Sequence variants of an antibody Fv against the bacterial protein YffB

The target, YffB: MKLYGIPNCNTVKKARTWLDENSVAYEFHDFKKLGIDEATIKQWLTQQPWDKLVNRAGMTWRNLSDAEIATVTDNLSAMQLMMTKTSVIKRPLLVKDDSLLALGFDEATYQQLFNH

The starting heavy and light variable domains: VH: EVQLVQSGAEVKKPGASVKVSCKASGYTRTKFNMHWVRQAPGQGLEWIGGIKSQNGNTIYRRKFQGRVTMTADTSTSTVYMELSSLRSEDTAVYYCARYLFHALLYWGQGTLVTVSS VL: DVQVTQSPSSLSASVGDRVTITCRSSQSASSSKGVSSLSWYLHKPGKAPQLLIYEISTRDSGVPDRFSGSGSGTDFTLTISSLQPEDFATYYCMQLFGGRFTFGQGTKVEIK

The site centred on a target helix carrying K13, R16, T17, D20, E21 and N22. The heavy chain covered this helix and nearby S23 and Y26, with heavy R29 and R98 both forming salt bridges to target E21. Light CDR-L2 met target P7, R16 and K33. Residues are numbered sequentially along each chain, not by an antibody scheme. All structures and binding outcomes here were computed, and none was measured in an experiment. Each variant was built on, and compared with, the best design so far, called the template.

Heavy R98Y, in CDR-H3, outperformed the starting design in silico. The arginine's salt bridge with target E21 gave way to a hydrogen bond from the tyrosine. Since heavy R29 already supplied a positive charge to that glutamate, a neutral aromatic donor may have suited it better than a second arginine. This variant became the template.

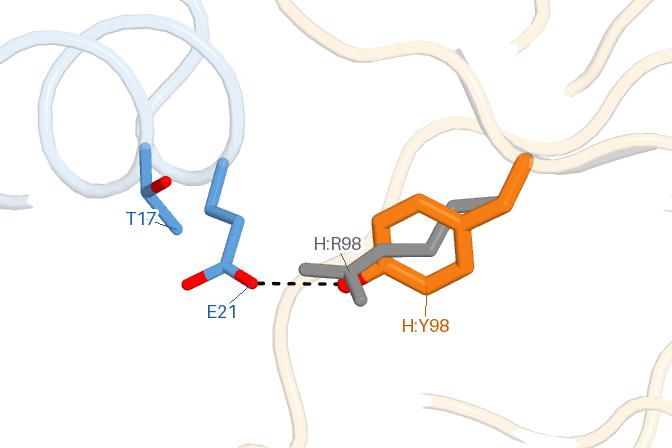
Heavy R98Y beside target T17 and E21, with the old side chain in gray, the new one in orange and target residues in blue. Here and below, any dashes link polar atoms that lie close in one sampled model; only those that persist from model to model count as bonds in the text.

With heavy K31H/N33R and light S37T, the modelled interaction got stronger. In CDR-H1, heavy K31 had rested against target E21 and hydrogen-bonded to N22, whereas the histidine only grazed them. Heavy R33 just reached target D20 and S23, where the asparagine had made no lasting contact. Light position 37 had no stable partner before or after. Nearby, heavy Q54 gained a hydrogen bond to target S23 and heavy Y98 settled against target E21, while heavy K52 eased away from S23. The benefit may therefore have been indirect, and no single substitution could be credited. All three were carried forward.

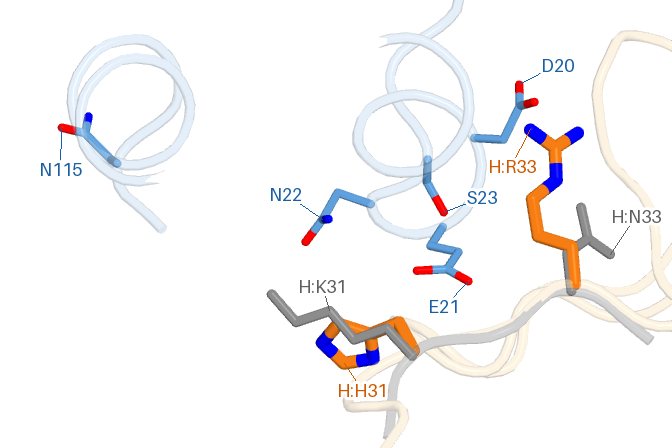
Heavy K31H/N33R with target D20, E21, N22 and S23.

Heavy K52Y with light I56G gave a far poorer predicted binder. Heavy K52, in CDR-H2, had only brushed target S23, and light I56, in CDR-L2, had no regular contact. The variant could not be placed reliably on the target, and these sparse earlier contacts did not explain the loss.

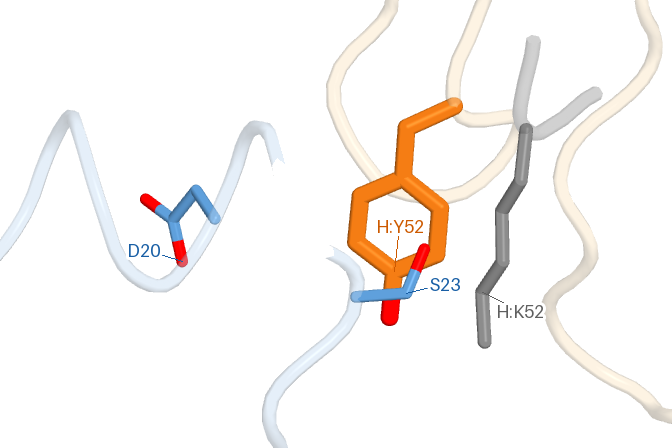
Heavy K52Y near target D20 and S23.

After heavy R33K/Y98N, the modelled interface deteriorated sharply, leaving no dependable binding arrangement. Asparagine is much shorter than tyrosine and probably could not reproduce both its hydrogen bond and its packing with target E21. Lysine also changed the group facing target D20 and S23, so either substitution could have contributed.

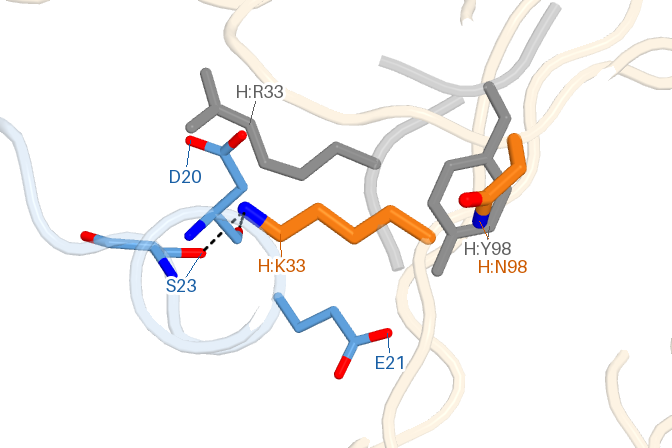
Heavy R33K/Y98N with target D20, E21 and S23.

Heavy R33K paired with light S57D underperformed by a wide margin in silico. Light S57 had hydrogen-bonded to target K33, and an aspartate might seem a natural partner for that lysine. However, no trustworthy complex emerged to support such a salt bridge. Heavy R33K was shared with the preceding variant, which cast suspicion on it without isolating its effect.

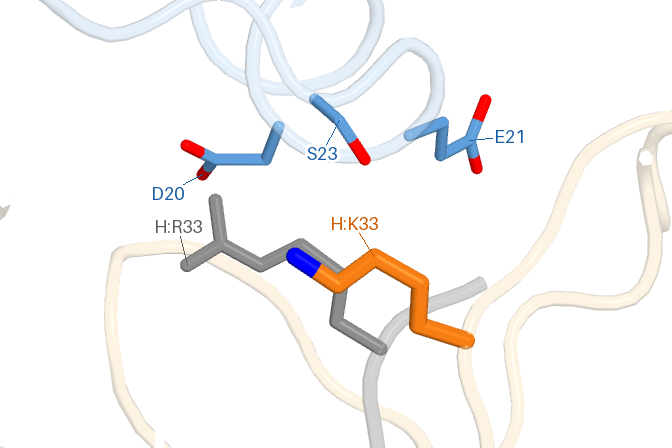
Heavy R33K beside target D20, E21 and S23.

Heavy Y98R restored the starting residue, and the modelled interaction became much weaker. The salt bridge with target E21 returned in place of the tyrosine's hydrogen bond and packing. Heavy H31 now leaned on E21, but heavy L100 lost its packing against target D20. The exchange had now been made alone in both directions, and both favored tyrosine, suggesting that the fit of the ring mattered more here than an extra charge pair.

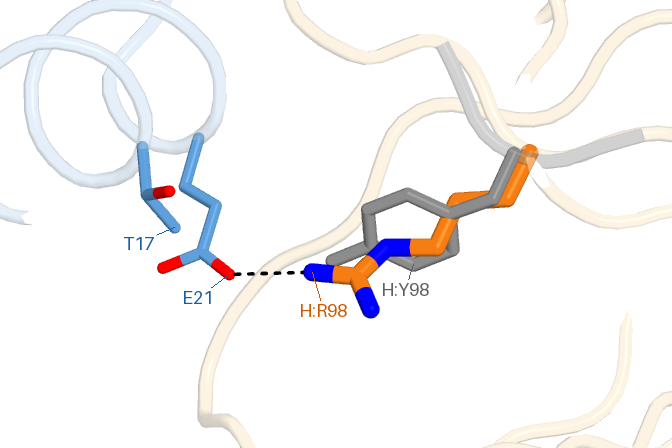
Heavy Y98R with target T17 and E21.

Heavy F32I together with light Y54F/E55R made a much poorer predicted binder. Heavy F32 had lain at the fringe of target E21, and light Y54, a framework residue, at the fringe of target P7 and R16. Light E55 had been more engaged, with a salt bridge to target R16 and a backbone hydrogen bond with K33. The variant's placement was uncertain, but putting arginine near two positive target residues was a plausible source of harm.

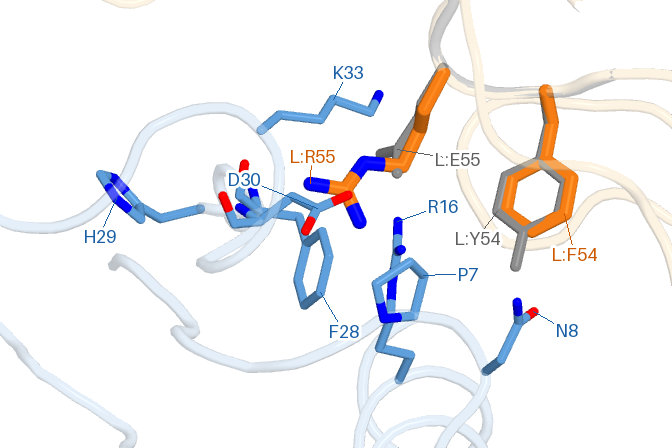
Light Y54F/E55R laid onto the template's pose, with target P7, R16, F28, D30 and K33.

On substituting heavy K52N, the modelled interface deteriorated greatly. Asparagine formed a hydrogen bond with target S23, which the lysine had hardly reached, and light T58 gained one to target K33. Meanwhile, heavy Q54 lost its hydrogen bond to target H116. These shifts did not readily account for so large a decline, and they showed that new hydrogen bonds need not mean a better design.

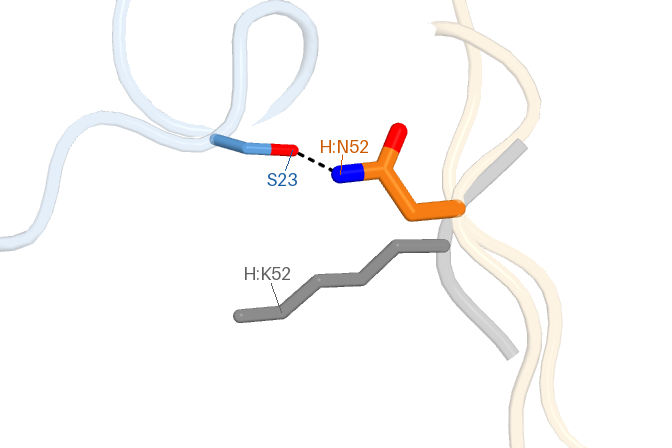
Heavy K52N next to target S23.

Heavy R29D/F32K with light E55Y strongly underperformed the template in silico. Heavy R29 had packed against target E21 and paired with its charge, so aspartate would be expected to turn attraction into repulsion. Light E55Y removed the charge that met target R16, and heavy F32K replaced an aromatic ring at the edge of the contact. No credible pose was found, perhaps because salt bridges on both chains were removed at once.

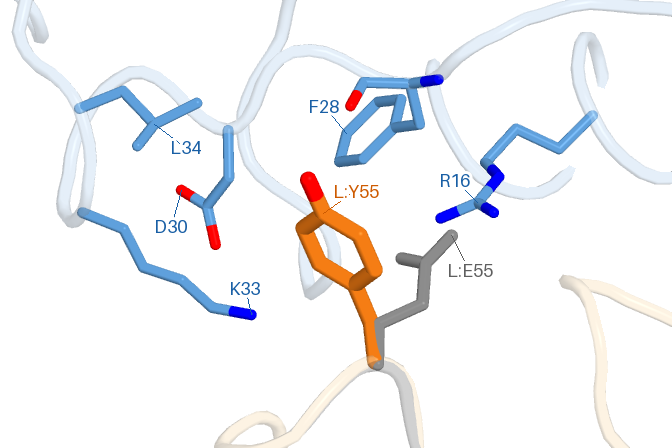
Light E55Y laid onto the template's pose, with target R16, F28, D30 and K33.

The modelled interaction with heavy H31Y/Y98H and light E55W was far weaker, and the new contacts could not be resolved. Heavy H31 had been only marginally involved, but heavy Y98 had held target E21 and light E55 had paired with target R16. Histidine lacks the reach of tyrosine, and tryptophan is bulky and uncharged. Each replacement of light E55 had fared badly, though always alongside other substitutions.

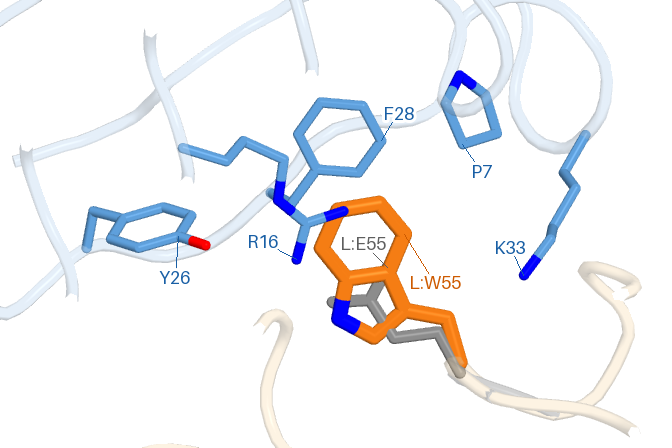
Light E55W laid onto the template's pose, with target P7, R16, Y26, F28 and K33.

Heavy K52G with light L96Y gave a better predicted binder. Glycine, like the lysine, only skimmed target S23, and light position 96, in CDR-L3, made no persistent contact with either side chain. The differences appeared elsewhere. Heavy R33 hydrogen-bonded to the backbone of target D20, light V35 packed against target E27, and light T58 hydrogen-bonded to target K33, while heavy Q54 gave up its bond to target S23. The loops may have seated differently, though either substitution could have been responsible. Both entered the template.

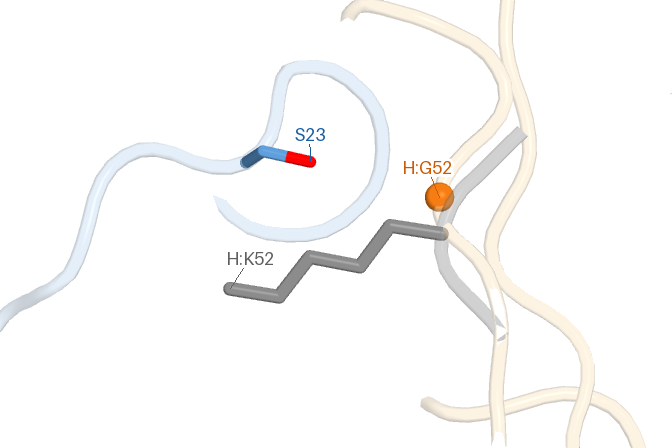
Heavy K52G next to target S23.

Heavy L100I, in CDR-H3, made the modelled interface deteriorate severely. Leucine had nestled against target T17 and D20, whereas isoleucine scarcely met them, and the hydrogen bond from light T58 to target K33 was lost too. The two side chains are equal in size, but isoleucine branches closer to the backbone. This spot on the helix apparently called for the shape of leucine as well as its hydrophobicity.

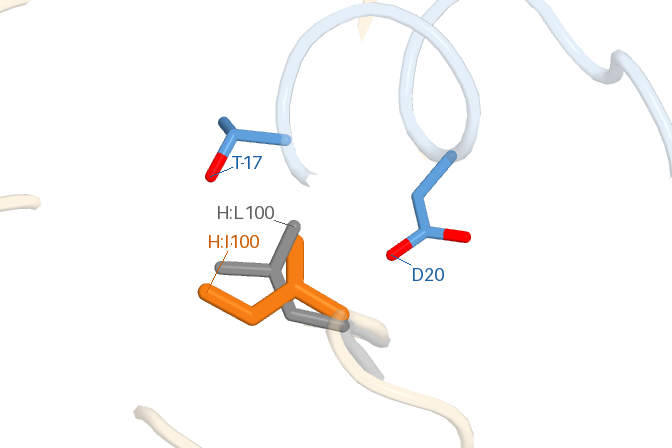
Heavy L100I with target T17 and D20.

Heavy H31D/Y98R underperformed badly in silico and yielded no reliable complex. In the template, heavy H31 and Y98 both lay against target E21. Aspartate would bring a negative charge up to that glutamate, and arginine at heavy 98 had already been unfavorable on its own, so both substitutions may have played a part.

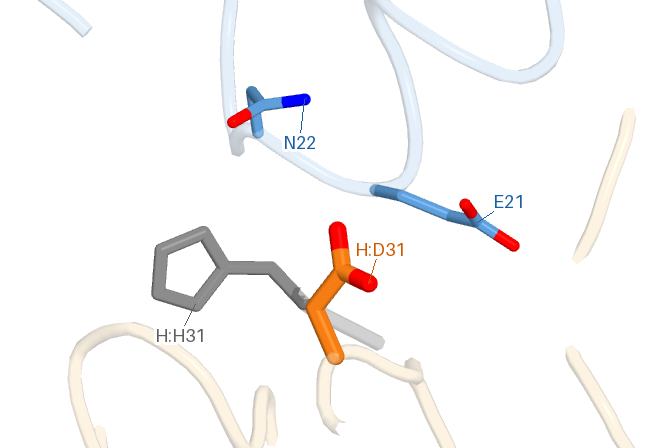
Heavy H31D beside target E21 and N22.

With heavy R33I alone, the modelled interaction got much weaker. The arginine had hydrogen-bonded to the backbone of target D20, which an isoleucine side chain cannot do, and the variant had no well-defined pose. Together with the lysine variants, this suggested a preference for the long reach and hydrogen-bonding head of arginine, although the starting design had docked with asparagine here.

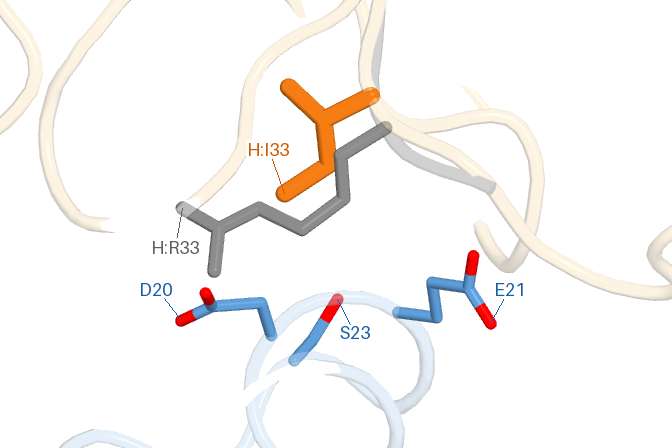
Heavy R33I with target D20, E21 and S23.

Heavy H31K/F32N/Y99N was a far poorer predicted binder than the template. Lysine packed against target E21 and N22, but neither asparagine kept a stable contact, so the packing of heavy Y99 on target D20 disappeared. Heavy L100 also withdrew from D20, heavy Q54 left target N22, and heavy H102 lost its hydrogen bond to the backbone of target Y26. New packing of heavy R33 on target D20 and E21, and a backbone hydrogen bond between light R59 and target N8, did not compensate. A loosened CDR-H3 was a likely explanation.

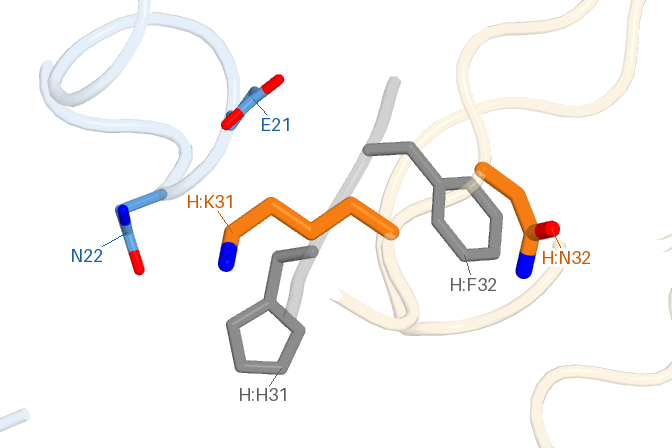
Heavy H31K/F32N beside target E21 and N22.

Heavy Q54D, in CDR-H2, underperformed in silico, though less drastically. Glutamine had rested on target N22, while aspartate hydrogen-bonded to S23 instead, and heavy Y98 stopped packing against target E21. A shorter, negatively charged side chain may have been a poor match near the acidic end of the helix. The template was retained.

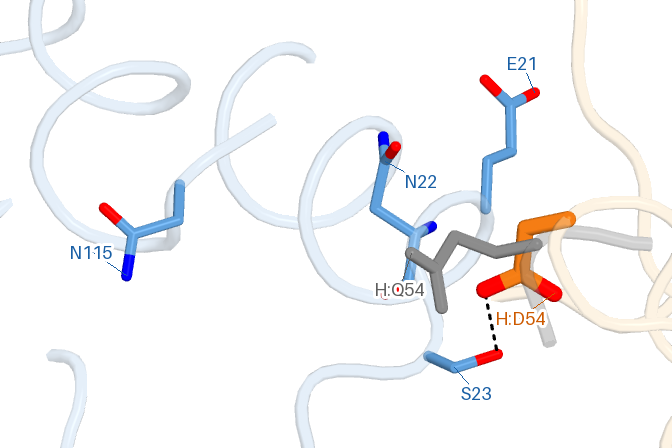
Heavy Q54D with target E21, N22, S23 and N115.

The best design overall carried heavy K31H/N33R/K52G/R98Y and light S37T/L96Y. It far outperformed the starting design in silico, and its interface was predicted with confidence.

Its sequences: VH: EVQLVQSGAEVKKPGASVKVSCKASGYTRTHFRMHWVRQAPGQGLEWIGGIGSQNGNTIYRRKFQGRVTMTADTSTSTVYMELSSLRSEDTAVYYCAYYLFHALLYWGQGTLVTVSS VL: DVQVTQSPSSLSASVGDRVTITCRSSQSASSSKGVSTLSWYLHKPGKAPQLLIYEISTRDSGVPDRFSGSGSGTDFTLTISSLQPEDFATYYCMQYFGGRFTFGQGTKVEIK

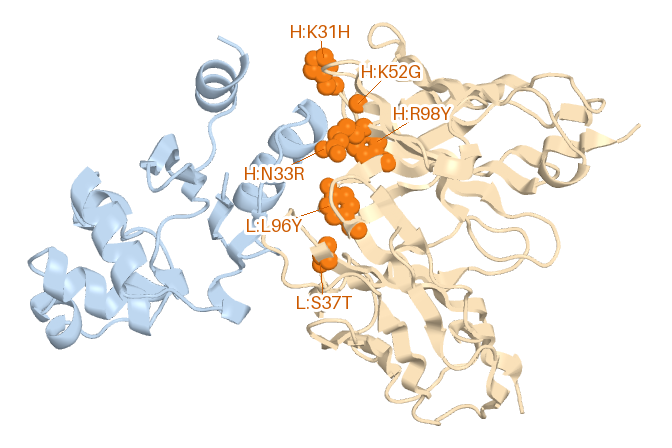
The whole final complex, with the target in pale blue, the binder in pale orange and side chains that differ from the start as orange spheres.

The predictions favored a heavy chain that surrounded target D20 and E21 with a mix of charge, hydrogen bonding and close packing. At E21, this meant a salt bridge from heavy R29, packing from heavy H31, and tyrosine rather than arginine at heavy 98. At D20, it meant arginine at heavy 33 to reach the backbone, an aromatic ring at heavy 99 and leucine at heavy 100. Single substitutions gave the clearest support for heavy R33, Y98 and L100. Heavy F101 extended the packing to target K13 and R16, and heavy H102 engaged target Y26. Near target N22 and S23, neutral glutamine was preferred to aspartate at heavy 54, while glycine at heavy 52 was supported only in combination with light Y96.

On the light chain, the predictions favored keeping acidic E55 opposite target R16, the small hydroxyl-bearing S57 and T58 beside target K33, and V35 against target E27. They disfavored isoleucine at heavy 33 or 100 and asparagine at heavy 52. Combined substitutions also argued, less directly, against acidic residues facing target E21 and against positive or bulky residues at light 55. Across this site, an added salt bridge or hydrogen bond tended to be a poor trade in the models when existing packing was lost with it.